The target is a YopX domain-containing protein, possibly a single domain of a longer chain. Its binding site spans several β-strands, adjoining loops and a helix, mixing aromatic, aliphatic and acidic side chains.

Target sequence: MANFRVKEGELYIDDKKVLKGYESFSGWYWFVTEDTGTQDSLMPDGTIIENDRIYFGLVQGFEEEWGYFSEGELHRLINKGKLWEIRKHDLPYSGRR

Starting minibinder, 63 residues: MARIVRLFEELEPGSPKQRYRVRIEDGDMVLSLIYPTREEAERALRRYGVDPADVELVPVVRR

In silico complex, binder last:
Amino acid sequence: MANFRVKEGELYIDDKKVLKGYESFSGWYWFVTEDTGTQDSLMPDGTIIENDRIYFGLVQGFEEEWGYFSEGELHRLINKGKLWEIRKHDLPYSGRR
Amino acid sequence: MARIVRLFEELEPGSPKQRYRVRIEDGDMVLSLIYPTREEAERALRRYGVDPADVELVPVVRR
């Protein structure tokens, strides 16, 4: 289980600073801790997302796990109204437990 | 509303290494994660209750 801690108004998970977060309508969370660069990503509809940014962070979906994920796929969910970026003060894990 | 699961081969930018993206569609939601090895991707599939033998592998796209 990941350890959430707030230090000087910043959220940390397992000592990694959270850069931003996302929340889905279904209560899933993505906490971005690292920007690992870009790649061209093939989507299931056959399109290519050029310069797709790949994040590393904590994903709380079916289970909680650290992993790499696509900004472009998250943006597609945002465009459908199923996901939104979380403002820092709205993060659900503030280290108060 | 059946869950749709796919496994994608991807090339790491600037490298001959392959990465593996597990993409799970469940109704209106998509969970998509990228793993450095096929073994790790298949282990993730099993954690999600999916037999890797039942999943179509989408090969790397060359440009």

All structures and outcomes described here come from computation, not measurement. At the start, the binder's third strand crosses the site, its Ile34 making a backbone hydrogen bond with target Tyr68.

## Variant 1: positions 12 and 48

Changing the binder's Glu12 to Met and Tyr48 to Lys is predicted to improve binding, and this variant becomes the running best. Met12 reaches target Asp40 and Leu42, where glutamate had no stable partner. On the binder's helix, Lys48 trades tyrosine's contacts with target Phe62 and Glu65 for salt bridges to Glu63 and Glu65. Either added packing or charge complementarity could explain the gain.

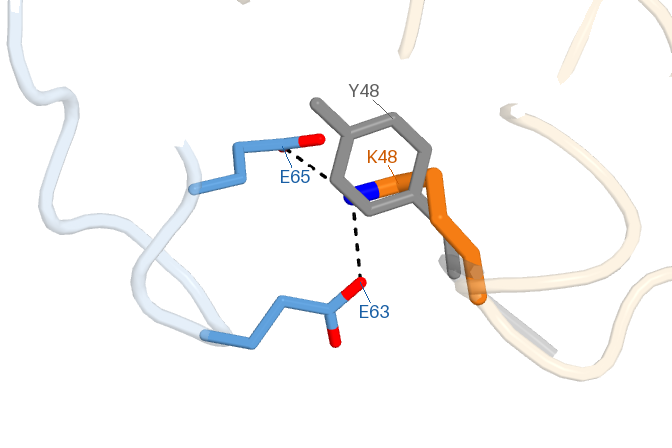
Tyr48 to Lys, with the old side chain overlaid in gray, the new in orange, and target Glu63 and Glu65 in blue. Each close-up shows one of several predicted models, with close polar atoms joined by dashes; the text goes by what most predictions agree on, which may be fewer bonds.

## Variant 2: positions 3, 19 and 30

Arg3 to Glu, Arg19 to Val and Val30 to Gly together rank far worse than the running best. No reliable pose emerges. Glu3 may repel target Glu63, the arginine's salt-bridge partner, while Val19 cannot reproduce the side-chain hydrogen bond to target Asp40. Glycine may also loosen the third strand.

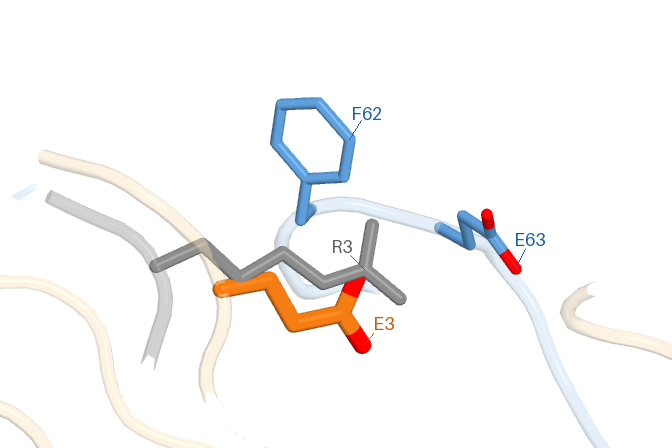
Arg3 to Glu, beside target Phe62 and Glu63.

## Variant 3: positions 58 and 62

With Val58 to Ile and Arg62 to Pro, predicted affinity is much lower. Neither residue at position 58 engages the target, and proline gives up arginine's packing against target Ile48. Binder Leu31 also loses target Trp28, but these modest changes do not clearly explain so large a drop.

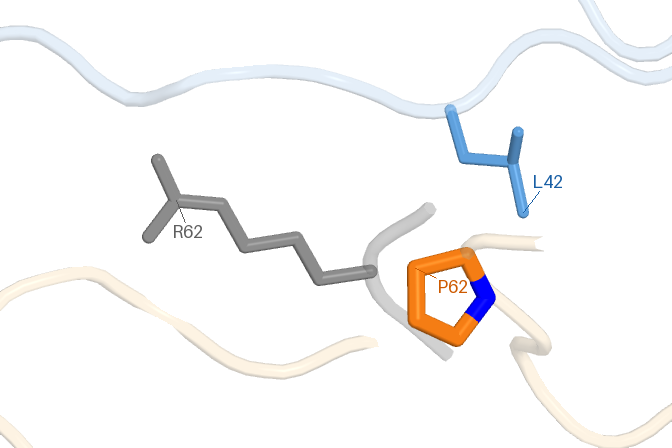
Arg62 to Pro, overlaid near target Leu42.

## Variant 4: positions 31, 32 and 62

The combination of Leu31 to Phe, Ser32 to Arg and Arg62 to Gln scores far below the running best. Its placement is uncertain. Ser32 had hydrogen-bonded to target Glu73 from the third strand, where a long arginine might not fit despite its favorable charge.

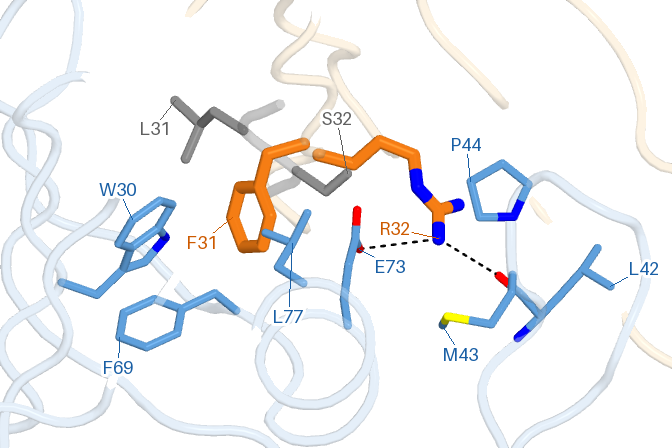
Leu31 to Phe and Ser32 to Arg, near target Trp30, Phe69 and Glu73.

## Variant 5: positions 20, 21 and 29

Substituting Tyr20 to Glu, Arg21 to Pro and Met29 to Leu is expected to give a much weaker binder. The complex cannot be modelled confidently. Proline removes the side chain that paired with target Glu73 and probably disrupts the second strand. Branched leucine may also fit poorly where flexible methionine lay against target Phe25, Trp28 and Trp30.

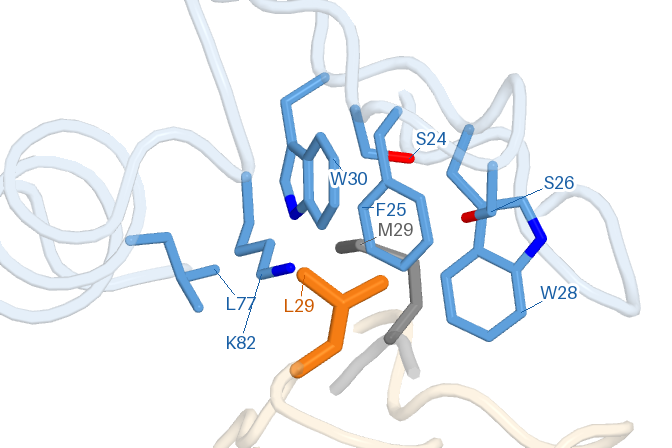
Met29 to Leu, among target Ser24, Phe25, Trp28 and Trp30.

## Variant 6: positions 21 and 31

Arg21 to Leu with Leu31 to Ala is predicted to impair binding severely. Leu21 only grazes target Leu42, forfeiting the salt bridge to Glu73 and packing against Met43 and Pro44. Ala31 touches target Trp28 and Trp30 but no longer Val59, and probably leaves this hydrophobic region underfilled.

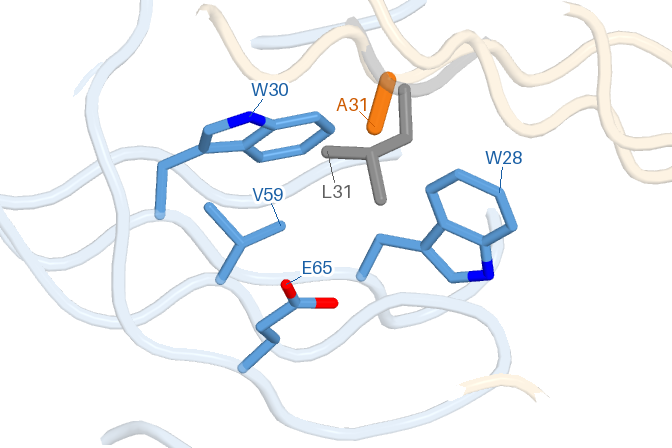
Leu31 to Ala, with target Trp28, Trp30 and Val59.

## Variant 7: positions 19, 31 and 32

A variant carrying Arg19 to Pro, Leu31 to Ala and Ser32 to Ile ranks far worse. Without a dependable pose, the cause is uncertain. Position 31 shrinks again, proline enters a strand, and the side chains that hydrogen-bonded to target Asp40 and Glu73 are gone.

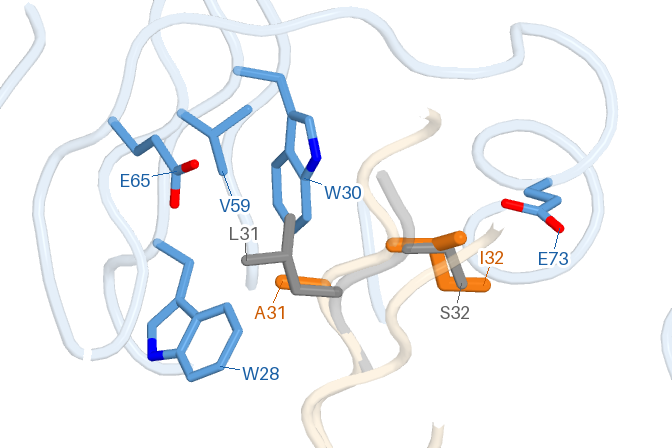
Leu31 to Ala and Ser32 to Ile, near target Trp28, Trp30 and Glu73.

## Variant 8: positions 27, 31 and 62

Predicted affinity with Gly27 to Ala, Leu31 to Phe and Arg62 to Pro is higher, and all three are carried forward. Where leucine met target Trp28 and Val59, Phe31 lies against Trp30, Phe69, Glu73 and Leu74, a setting suited to an aromatic ring. Pro62 keeps target Ile48 and adds Leu42, while Ala27 makes no lasting contact. Phe31 and Pro62 each appeared in a poorly ranked variant, so the accompanying substitutions evidently matter.

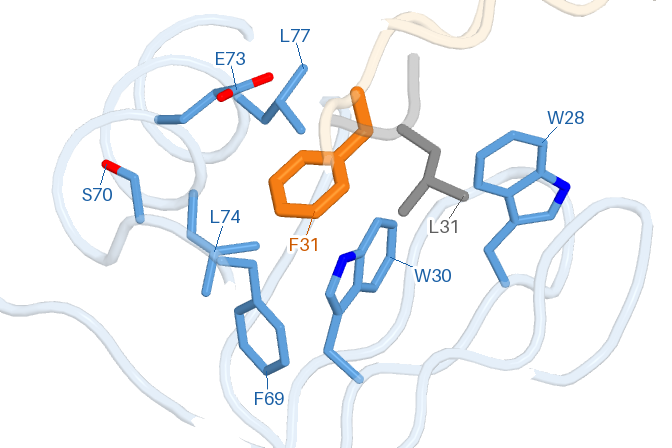
Leu31 to Phe, among target Trp30, Phe69, Glu73 and Leu74.

## Variant 9: positions 19 and 28

Arg19 to Glu plus Asp28 to Phe scores far below the new running best. Both positions keep their hydrogen bonds, to target Gln39 and Lys82 respectively, and Phe28 adds contact with target Ser26. Packing against target Met43, Pro44 and Ile48 is lost elsewhere, which may outweigh that addition.

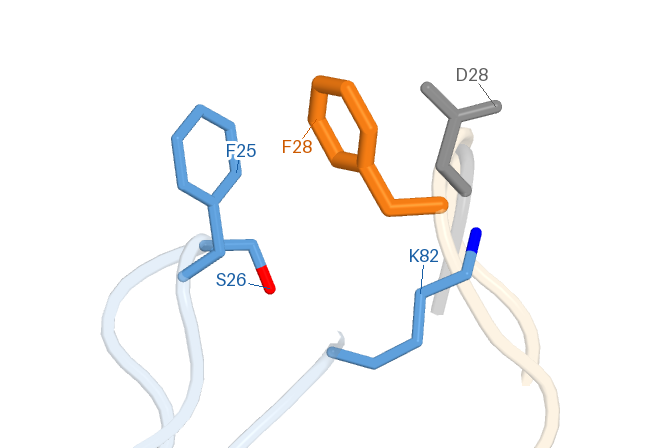
Asp28 to Phe, beside target Phe25, Ser26 and Lys82.

## Variant 10: positions 10, 31 and 62

Together, Glu10 to Tyr, Phe31 to Val and Pro62 to Ile are predicted to impair binding greatly. No convincing complex results. Valine lacks the ring that reached target Phe69 and Leu74, and the other substitutions both alter residues that rested on target Leu42.

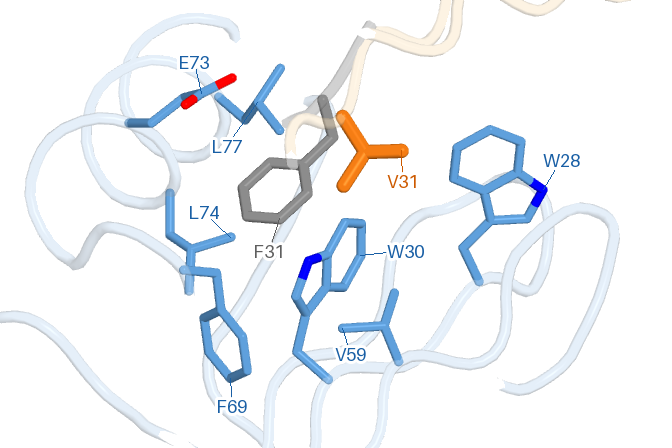
Phe31 to Val, with target Trp30, Phe69 and Leu74.

## Variant 11: positions 12 and 48

Returning Met12 to Glu while changing Lys48 to Arg gives much lower predicted affinity. Glu12 abandons methionine's packing against target Asp40, Leu42 and Ile48, an acidic and nonpolar patch unlikely to welcome a carboxylate. Arg48 still touches target Glu63 but forms a salt bridge only with Glu65, so either substitution may contribute.

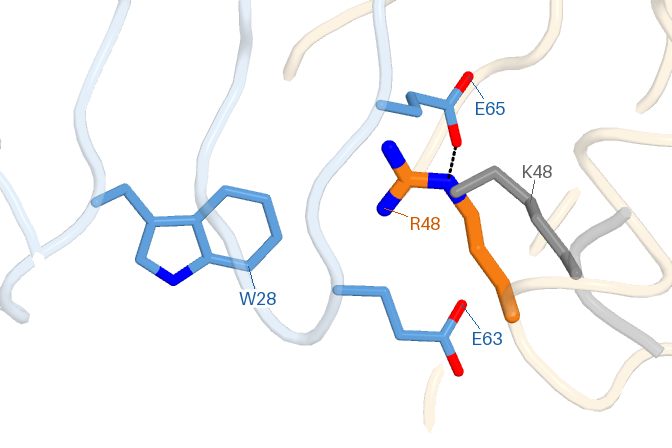
Lys48 to Arg, near target Trp28, Glu63 and Glu65.

## Variant 12: positions 8 and 31

The pairing of Phe8 to Trp and Phe31 to Val ranks far worse. Trp8 rests on target Pro44, as phenylalanine did. Val31 contacts target Trp28 and Trp30 but falls short of Phe69, Glu73 and Leu74, again suggesting that this position needs bulk.

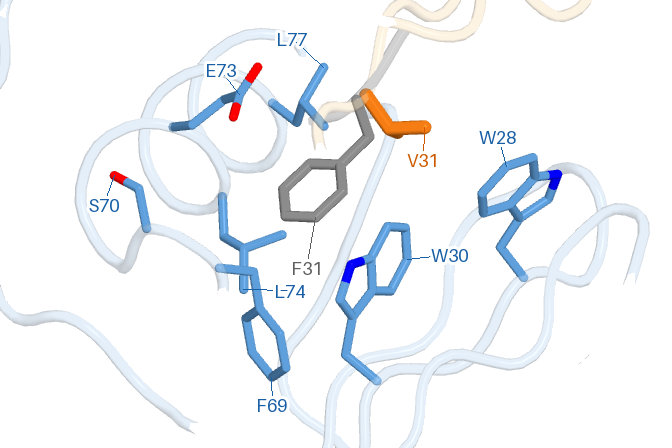
Phe31 to Val, among target Trp28, Trp30, Phe69 and Glu73.

## Variant 13: positions 10, 12 and 48

With Glu10 to Pro, Met12 to Glu and Lys48 to Tyr, the design is expected to be a far weaker binder. It finds no well-defined pose. The two reversions remove methionine's packing and lysine's salt bridges to target Glu63 and Glu65, and proline may distort the first strand.

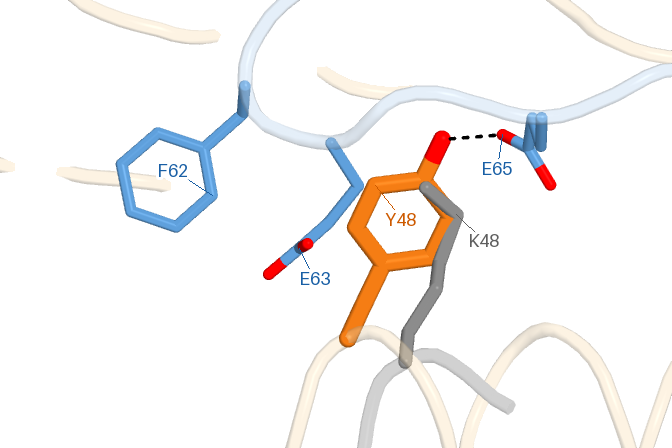
Lys48 to Tyr, beside target Phe62, Glu63 and Glu65.

## Variant 14: positions 18 and 23

Gln18 to Thr with Arg23 to Gln scores far above the running best and replaces it. Gln18 had no stable partner, whereas Thr18 hydrogen-bonds to target Gln39 through both backbone and side chain. Neighboring binder Lys17 gains packing against target Gly37 and Thr38. Position 23 only brushes target Pro44 before and after, so a better-seated loop is the likelier explanation, though neither substitution is tested alone.

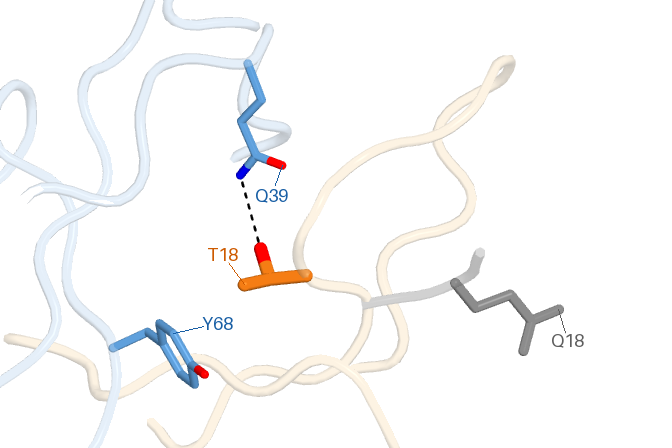
Gln18 to Thr, overlaid near target Gln39 and Tyr68.

## Variant 15: positions 21 and 36

Arg21 to Leu and Pro36 to Lys leave predicted affinity essentially unchanged and are not retained. Leu21 stays against target Pro44 but loses the bonds to Leu42 and Glu73, and Lys36 gives up target Tyr68. New contacts, including binder Ile24 against target Trp28, may compensate. The salt bridge thus seems dispensable here, casting more suspicion on Ala31 in variant 6.

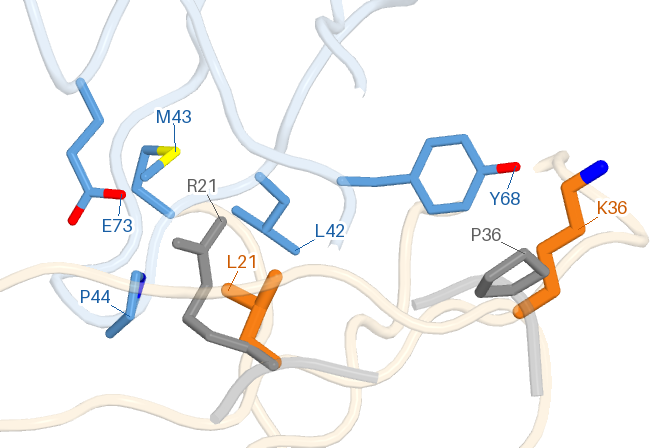
Arg21 to Leu and Pro36 to Lys, with target Pro44, Tyr68 and Glu73.

## Variant 16: positions 17 and 33

Changing Lys17 to Tyr and Leu33 to Pro is predicted to impair binding sharply. The binder cannot be placed reliably. Lys17 had lain along target Thr36 through Gln39, and Leu33 against target Val59, Glu65 and Gly67. Proline, lacking an amide hydrogen, may disturb the strand right beside its pairing with the target.

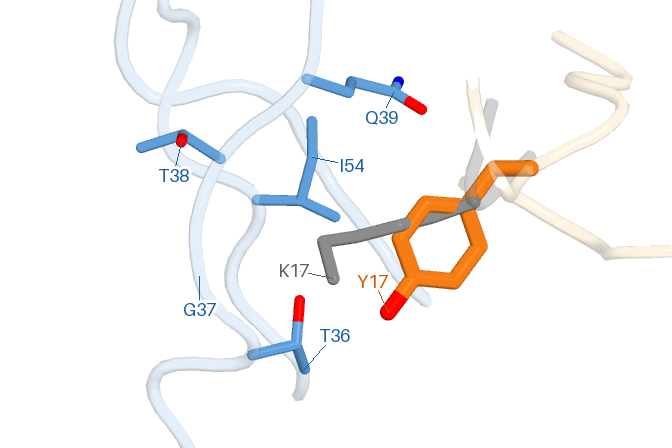
Lys17 to Tyr, overlaid on the earlier pose near target Thr36, Gly37, Thr38 and Gln39.

## Variant 17: positions 8, 17 and 21

Phe8 to Val, Lys17 to Arg and Arg21 to Ser jointly rank far worse. Val8 loses target Pro44, and neither Arg17 nor Ser21 holds a contact. Binder Thr18 also lets go of target Gln39, so preserving the charge at position 17 does not suffice to keep the loop seated in this combination.

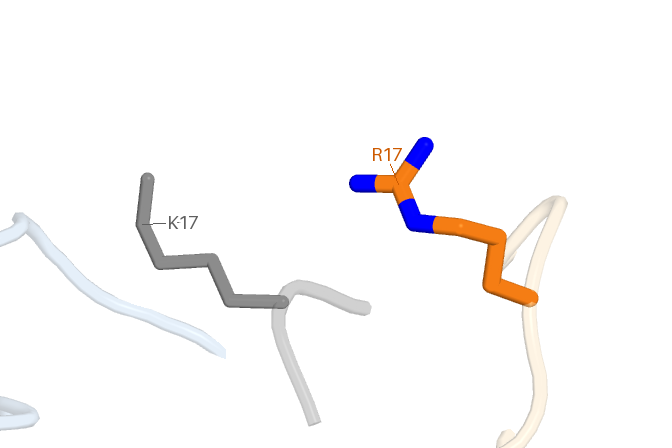
Lys17 to Arg, with the old binder overlaid on the new pose.

## Variant 18: positions 8, 18 and 35

After Phe8 to Asp, Thr18 to Ile and Tyr35 to Leu, predicted affinity is much lower. Asp8 leaves target Pro44, and Ile18, lacking a hydroxyl, makes neither bond to target Gln39. Leu35 merely skims target Trp66 and Gly67, losing tyrosine's hydrogen bond to the Trp66 backbone. All three losses plausibly contribute.

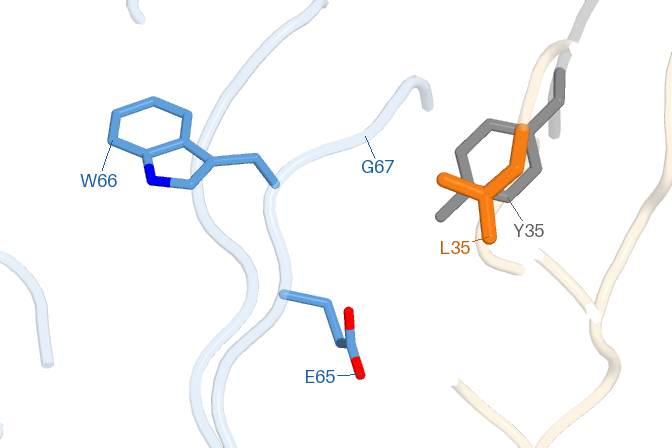
Tyr35 to Leu, beside target Glu65, Trp66 and Gly67.

## What the target favors

The best design is variant 14, which ranks far better than the start. It carries Glu12 to Met, Gln18 to Thr, Arg23 to Gln, Gly27 to Ala, Leu31 to Phe, Tyr48 to Lys and Arg62 to Pro.

Final sequence: MARIVRLFEELMPGSPKTRYRVQIEDADMVFSLIYPTREEAERALRRKGVDPADVELVPVVPR

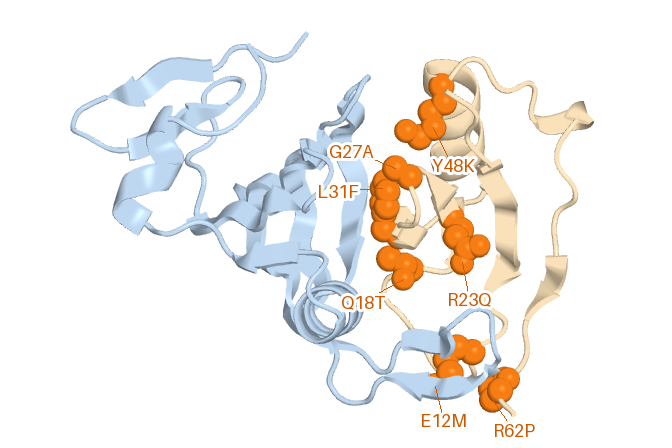
The final complex, with the target pale blue, the binder pale orange and the substituted side chains as orange spheres.

The predictions favor an intact third strand, paired through Ile34 with target Tyr68 and presenting large hydrophobic side chains. In the final model, Met29 and Phe31 cover the target's Phe25, Trp28 and Trp30, Leu33 meets target Val59, and Tyr35 hydrogen-bonds to target Trp66.

Around that strand, they favor nonpolar Phe8, Met12 and Pro62 over the target's Leu42, Pro44 and Ile48. They also favor Lys17 and Thr18 hydrogen-bonding to target Gln39, and basic Arg3, Arg47 and Lys48 facing target Glu63 and Glu65.

Since the substitutions always come in groups, individual preferences remain inferences. The predictions nevertheless argue against proline within strands, small residues at position 31, bulky ones at 32, and acidic side chains at 3, 8, 12 or 19.